Q: What is the target, and where does the binder sit?

A: The target is an ECF-subfamily RNA polymerase sigma-70 factor from Spirosoma, or possibly one domain of it. The binder, a nanobody, is modeled against a site made of helices. All structures here are computed, and every statement about binding is a prediction drawn from a modeled interface, not a measurement.

Q: Here is the target sequence: MNLALSDEETIRNLLPNQPNQCFETLYNRYVNKVYQRCLYMTKDSEKAQDFTHDIFMKAFDKLDAFQERSNFSTWLNTIAHNYCSDQLRLAKRINTMPLDENHERSLSDSREANLQEETLQIFQRALAELSLKEQTLLRLKYEQGMSIDEIANIYKLKTSAVKMRLKRSREKLQQLCKAEYMN

And here is the starting nanobody: EVQLVESGGGVVQPGRSLRLSCAASGFTFSSAMMHWVRQAPGKGLEWIGNIASSGFTMYNPSLKSLVTISRDDSTNTLYLQMNSLRAEDTAIYYCARGFGGFPRHPGGLSYWGKGTLVTVSS

Computed backbone of the complex, before any changes:
Amino acid sequence: MNLALSDEETIRNLLPNQPNQCFETLYNRYVNKVYQRCLYMTKDSEKAQDFTHDIFMKAFDKLDAFQERSNFSTWLNTIAHNYCSDQLRLAKRINTMPLDENHERSLSDSREANLQEETLQIFQRALAELSLKEQTLLRLKYEQGMSIDEIANIYKLKTSAVKMRLKRSREKLQQLCKAEYMN
Amino acid sequence: EVQLVESGGGVVQPGRSLRLSCAASGFTFSSAMMHWVRQAPGKGLEWIGNIASSGFTMYNPSLKSLVTISRDDSTNTLYLQMNSLRAEDTAIYYCARGFGGFPRHPGGLSYWGKGTLVTVSS
Repeated sequence: MNLALSDEETIRNLLPNQPNQCFETLYNRYVNKVYQRCLYMTKDSEKAQDFTHDIFMKAFDKLDAFQERSNFSTWLNTIAHNYCSDQLRLAKRINTMPLDENHERSLSDSREANLQEETLQIFQRALAELSLKEQTLLRLKYEQGMSIDEIANIYKLKTSAVKMRLKRSREKLQQLCKAEYMN
Repeated sequence: EVQLVESGGGVVQPGRSLRLSCAASGFTFSSAMMHWVRQAPGKGLEWIGNIASSGFTMYNPSLKSLVTISRDDSTNTLYLQMNSLRAEDTAIYYCARGFGGFPRHPGGLSYWGKGTLVTVSS
């Protein structure tokens, strides 16, 4: 018979000696809530699953740093928010969002959150239209931060060929985002 | 001792459906996060999906239209329903428990069954 521990008690009791059980317990408690948030933001169940997994991996990688300055649920929500902000920054780095030039300026917190959500939805739908090879290349460069040289070594290509593939993939994604945004 | 025993595999014709079962013992099944993973001949592990203790499911996007994961906490049994089977679905199917490197690195899951072979052949 299992006793229901608070989130903070679960971490204190399990993380030192049973980290996998700690992670499993917290995942079970929050996965539906995190997924529903990601689904609302992406409007795409497949991307919502990917986001949900990544958010939990980031949270559990950082769980040692949780200092109980806030509730675990609030701390997890902050990690989820930062993940979404990182996805918006990814879109900006690959120059793919057909945003109004004023989109990121002079916005209230509520309006900024709505615009970020819309931008993320457009980006994720456009990304899904690329081939898996194109998606992988963009993620290696812009999400994982690999250099052109590292990608070239992995793909057994010249750096000029990697640069060309990245450019074409970015341009295709940008055009898909523009098409959806103009709708 | 955690034990996971898969059953329901066998030879099945393309286009047919098949339900696999996993009998669990040695832990509180109703509190566990459970997974299905498969390995086709000569291939790496492929995560199929999971089910949280709440019943919430997540699926590999390439398989989501073909599979359904469910659980029966009263009998400590995990299920995988597979529909419209094709030759590429031939694989050893594993039941697993835990949190780990899924979906990208399912070999990191903590507890595994021995697997049940599904062969899709005309």

Numbering runs sequentially along each chain, with no antibody scheme. What does the first round's mutation, F99Y in CDR3, do?

A: Computed binding goes up, and this variant becomes the running best. The binder's Phe99 rests against the target's Phe23, Tyr27, Met57 and Phe60. Tyrosine keeps those contacts and adds target Asn20 and Glu24, plausibly because a ring with a hydroxyl suits a hydrophobic patch with a polar rim. Nearby CDR3 contacts shift too, with the binder's Arg97 now packing against Glu24.

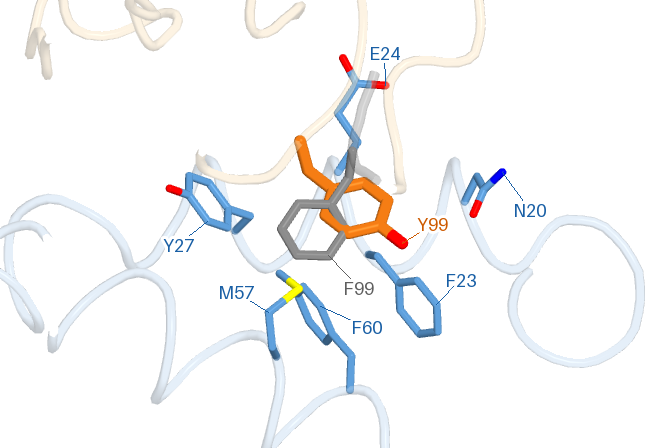
F99Y, with the old side chain in gray, the new one in orange, and target Asn20, Phe23, Glu24, Tyr27, Met57 and Phe60 in blue. In every panel, a dashed line is a polar contact in that particular model; the description keeps to bonds found in a majority of the models.

Q: With Tyr99 carried forward, what about G98A, next door?

A: Predicted affinity decreases sharply. The binder's Gly98 only grazes target Glu24, yet with alanine the nanobody cannot be placed reliably. The loop may need glycine's backbone freedom, or may lack room for even a methyl group.

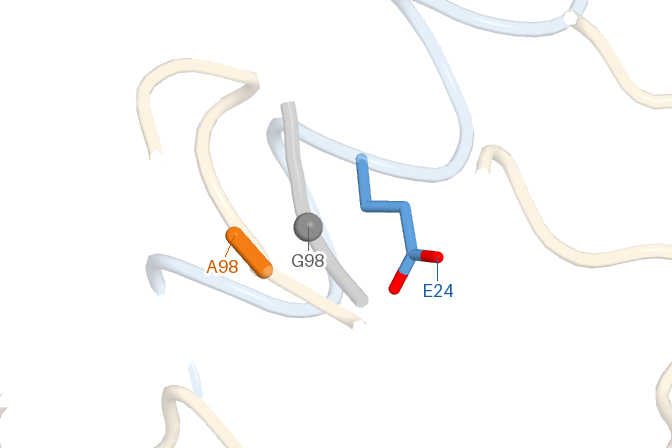
G98A laid onto the earlier design's pose, beside target Glu24.

Q: And G98N at the same position?

A: It comes out far behind in the prediction, again without a dependable binding arrangement. Asparagine could in principle hydrogen-bond to target Glu24, but both polar and nonpolar replacements fare badly, which points to space or loop shape. Gly98 stays.

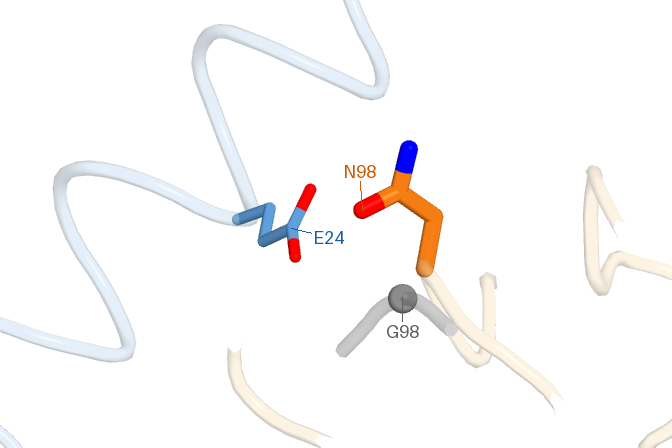
G98N superimposed on the earlier pose, with target Glu24.

Q: How does G100K, also in CDR3, fare?

A: It is expected to hurt a great deal and is dropped. The binder's Gly100 lightly brushes target Tyr27 and His53, while the lysine variant's placement is uncertain. A long, charged side chain may crowd this spot or disturb the loop's turn.

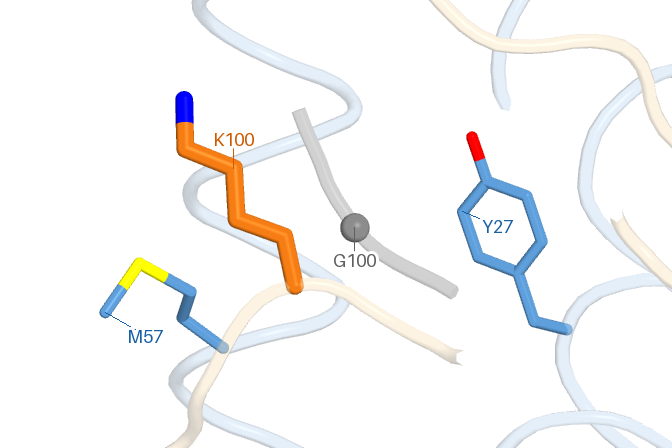
G100K with target Tyr27 and Met57.

Q: What happens with R97Y, near the start of CDR3?

A: Predicted binding is greatly reduced, so arginine remains. The binder's Arg97 lies against target Glu24 and forms a salt bridge with it. Tyrosine has no positive charge to offer that carboxylate, a likely reason that no convincing complex emerges.

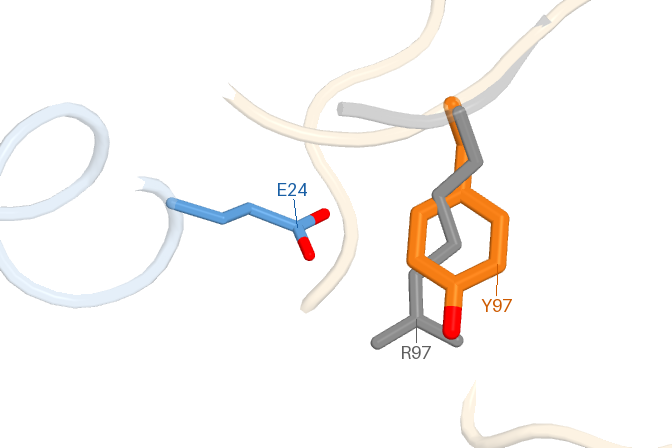
R97Y overlaid on the earlier pose, next to target Glu24.

Q: What about M33K in CDR1?

A: Computed binding goes down steeply, and the mutation is set aside. The binder's Met33 makes a backbone hydrogen bond to target Glu24 and leans on Tyr27 and Asn28. Lysine might seem a good partner for that glutamate, but the variant has no trustworthy pose. Partly burying a charge may cost more than the pairing returns.

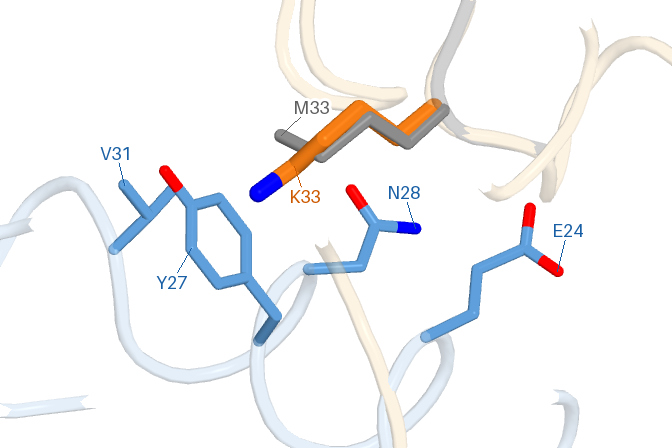
M33K laid onto the earlier pose, among target Glu24, Tyr27, Asn28 and Val31.

Q: Back in CDR3, what does R97D do?

A: Predicted affinity decreases by a wide margin, and Arg97 is kept. Aspartate would replace the salt bridge with a negative charge facing target Glu24. Repulsion is a reasonable inference, though the modeled complex is too uncertain to show it.

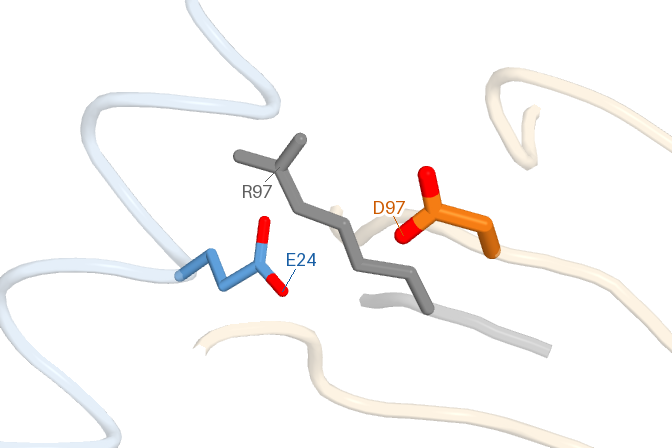
R97D beside target Glu24.

Q: And H105Y, further along that loop?

A: It comes out ahead in the prediction and joins Tyr99 in the running best. The binder's His105 contacts target His53, Asp54 and Met57 and hydrogen-bonds to Asp54, and tyrosine does the same. Elsewhere, binder Arg104 comes near target Arg139, a pairing of like charges. These contacts do not explain the gain, although the larger ring may fit the surface more fully.

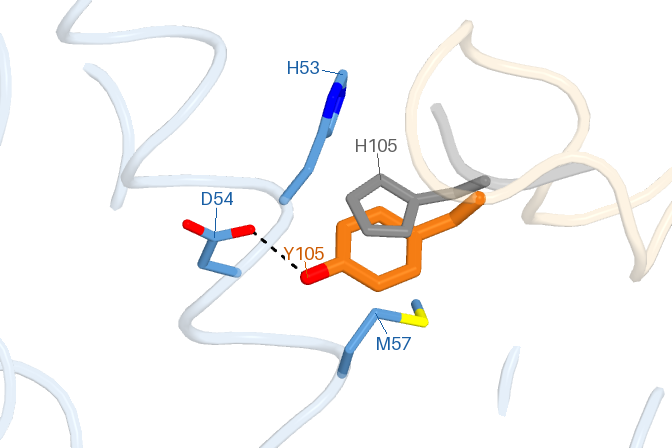
H105Y, with the old binder laid onto the new pose, near target His53, Asp54 and Met57.

Q: On that design, how does M33L in CDR1 compare?

A: Predicted binding is improved, making this the running best. Leucine retains the backbone hydrogen bond to target Glu24 and the packing against Glu24 and Tyr27, but gives up methionine's contact with Asn28. Its branched, less flexible side chain may seat the nanobody a little differently.

The binder's Met58 gains contacts with target Tyr35 and Thr52, and its framework Lys64 gains a hydrogen bond to target Ser45. In exchange, binder Asn50 and Ser53 lose hydrogen bonds to target Tyr27 and Asn28 respectively, and binder Tyr99 parts from target Asn20.

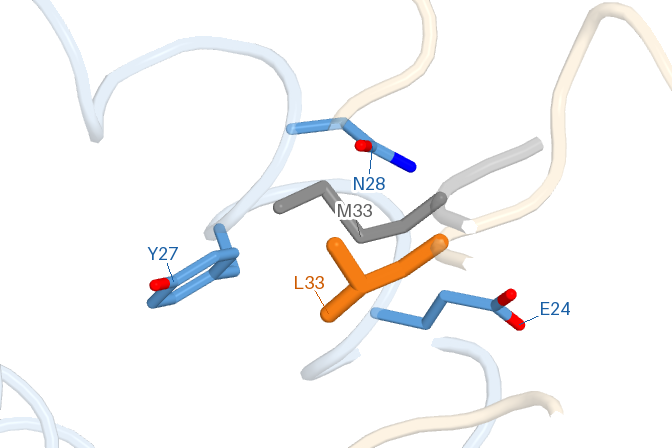
M33L with target Glu24, Tyr27 and Asn28.

Q: With Leu33 in place, what does N50V in CDR2 bring?

A: Computed binding goes down a long way, so Asn50 stays. The asparagine only skims target Tyr27, and valine makes no consistent target contact. In CDR3, Arg104 gains a salt bridge to target Asp50, and Tyr105 takes over from Pro103 against target His53. None of this clearly accounts for the drop; the asparagine may help support the binding loops.

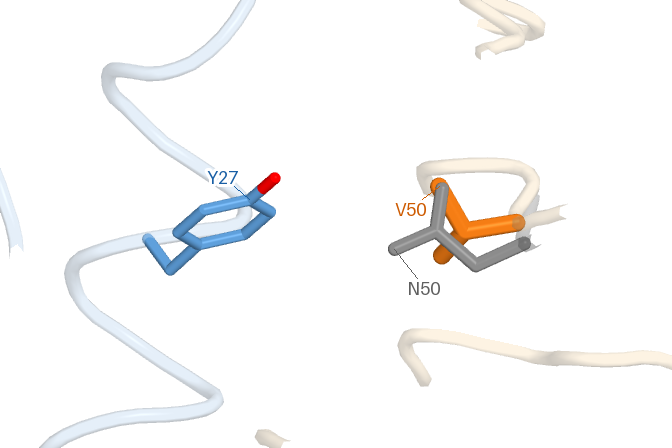
N50V near target Tyr27.

Q: What about A32P in CDR1?

A: This mutation is expected to hurt badly and is not kept. Both residues make only glancing contact with target Glu24 and Asn28, so direct contacts offer little explanation, though some CDR3 packing shifts. Proline restricts the backbone and removes its amide hydrogen, which could strain the loop beside the binder's Leu33.

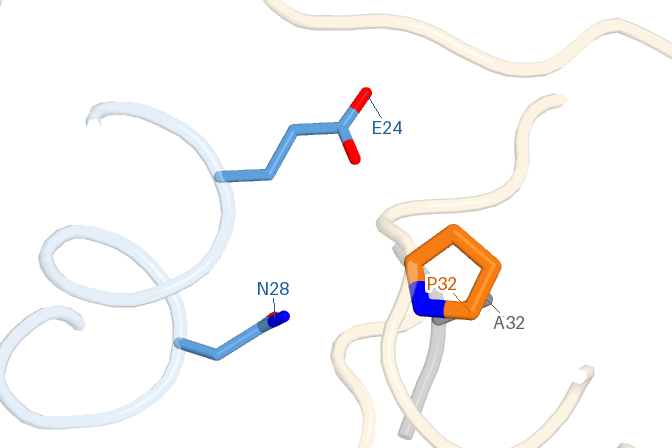
A32P with target Glu24 and Asn28.

Q: How does Y99L in CDR3 turn out?

A: Predicted affinity decreases, and Tyr99 is retained. Leucine still reaches target Phe23, Tyr27 and Phe60, but loses tyrosine's contact with Glu24. Binder Asn50 regains its hydrogen bond to target Tyr27, and binder Arg104 forms a salt bridge with target Asp50, without making up the difference. The patch seems to prefer a broad ring with a polar tip.

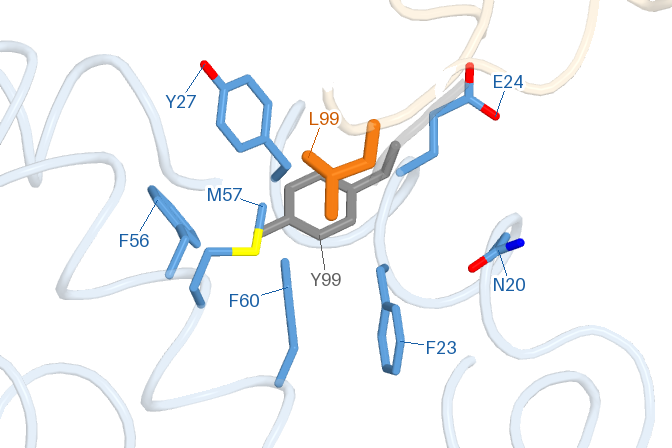
Y99L amid target Asn20, Phe23, Glu24, Tyr27, Phe56, Met57 and Phe60.

Q: What does R97Y do now that the running best also has Leu33 and Tyr105?

A: It comes out behind in the prediction, though less severely than in the earlier round. Tyrosine hardly reaches target Glu24, where arginine supplies both packing and a salt bridge. The rest of the interface may now cushion the loss, but Arg97 stays.

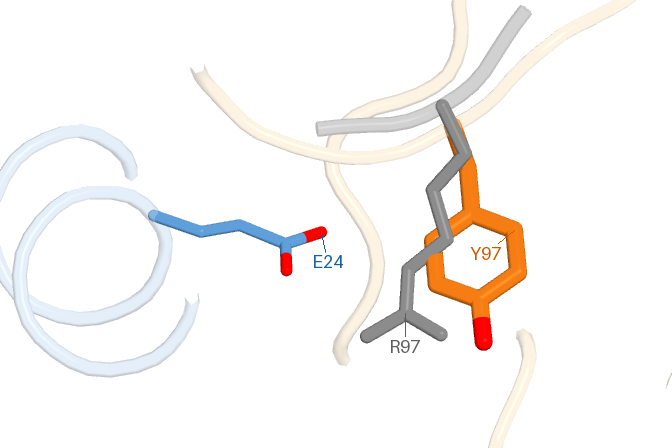
R97Y in this round's variant, with target Glu24.

Q: And L33K in CDR1?

A: Predicted binding is heavily reduced, leaving Leu33 in place. Leucine sits against target Glu24 and Tyr27, whereas lysine again leaves the nanobody's position unresolved. Together with the methionine result, this suggests a need for an uncharged, hydrophobic side chain.

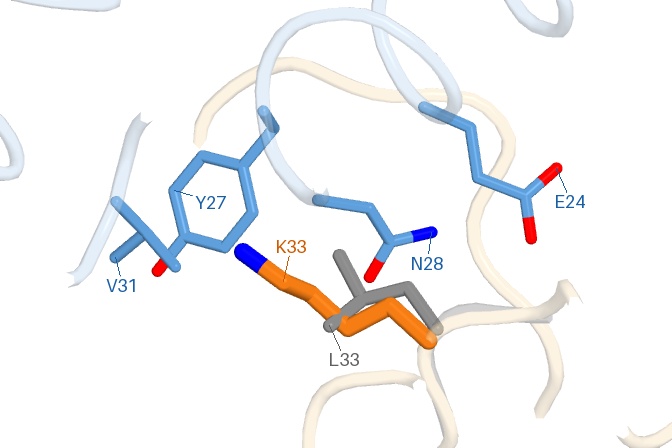
L33K superimposed on the earlier pose, with target Glu24, Tyr27, Asn28 and Val31.

Q: What is the effect of F56N in the binder's CDR2?

A: Computed binding goes down drastically, so phenylalanine is kept. Its ring covers target Val31, Asn32 and Tyr35, and the asparagine variant cannot be positioned with confidence. A small polar amide probably cannot replace that broad nonpolar surface.

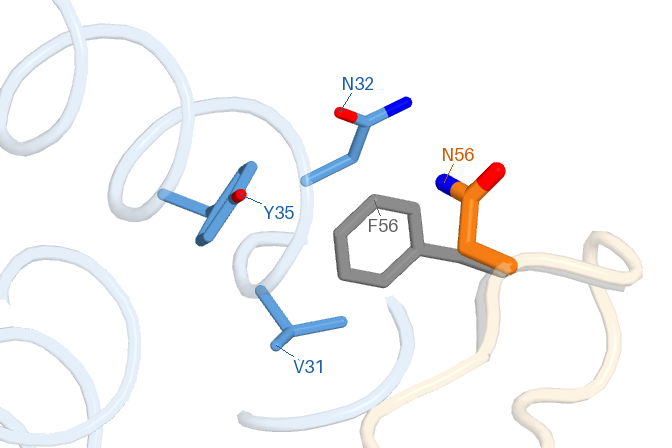
F56N overlaid on the earlier pose, facing target Val31, Asn32 and Tyr35.

Q: Which design ranks highest overall?

A: The one combining M33L, F99Y and H105Y. It comes out far ahead of the start in the prediction, and its interface is modeled with confidence.

Its sequence is: EVQLVESGGGVVQPGRSLRLSCAASGFTFSSALMHWVRQAPGKGLEWIGNIASSGFTMYNPSLKSLVTISRDDSTNTLYLQMNSLRAEDTAIYYCARGYGGFPRYPGGLSYWGKGTLVTVSS

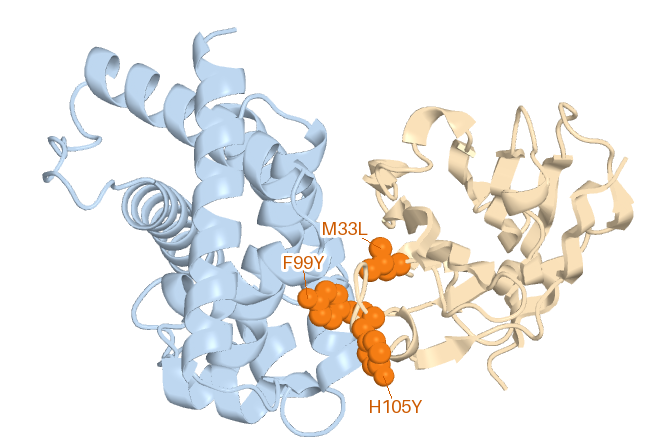
The whole final complex, with the target in pale blue, the binder in pale orange and the side chains changed by M33L, F99Y and H105Y as orange spheres.

Q: So what does this target want from a binder?

A: The predictions favor a core built around target Glu24 and Tyr27. On the binder, that means positively charged Arg97 for the salt bridge, hydrophobic Leu33 against both residues, and Tyr99 linking Glu24 to the target's aromatic patch. They also favor the ring of binder Phe56 over target Val31 and Tyr35, and tyrosine over histidine at binder position 105, although that residue is not among the final model's main contacts.

The binder's Met58, Phe102 and Pro103 add packing around target His53, and its Ser31, Ser53 and Tyr59 contribute backbone hydrogen bonds, but no round tests alternatives there.

In the binder, the predictions argue against replacing Gly98 or Gly100, removing or reversing the charge at 97, putting lysine at 33, and giving up the rings at 56 or 99. They also disfavor proline at 32 and valine at 50, so a residue with little target contact is not necessarily free to change.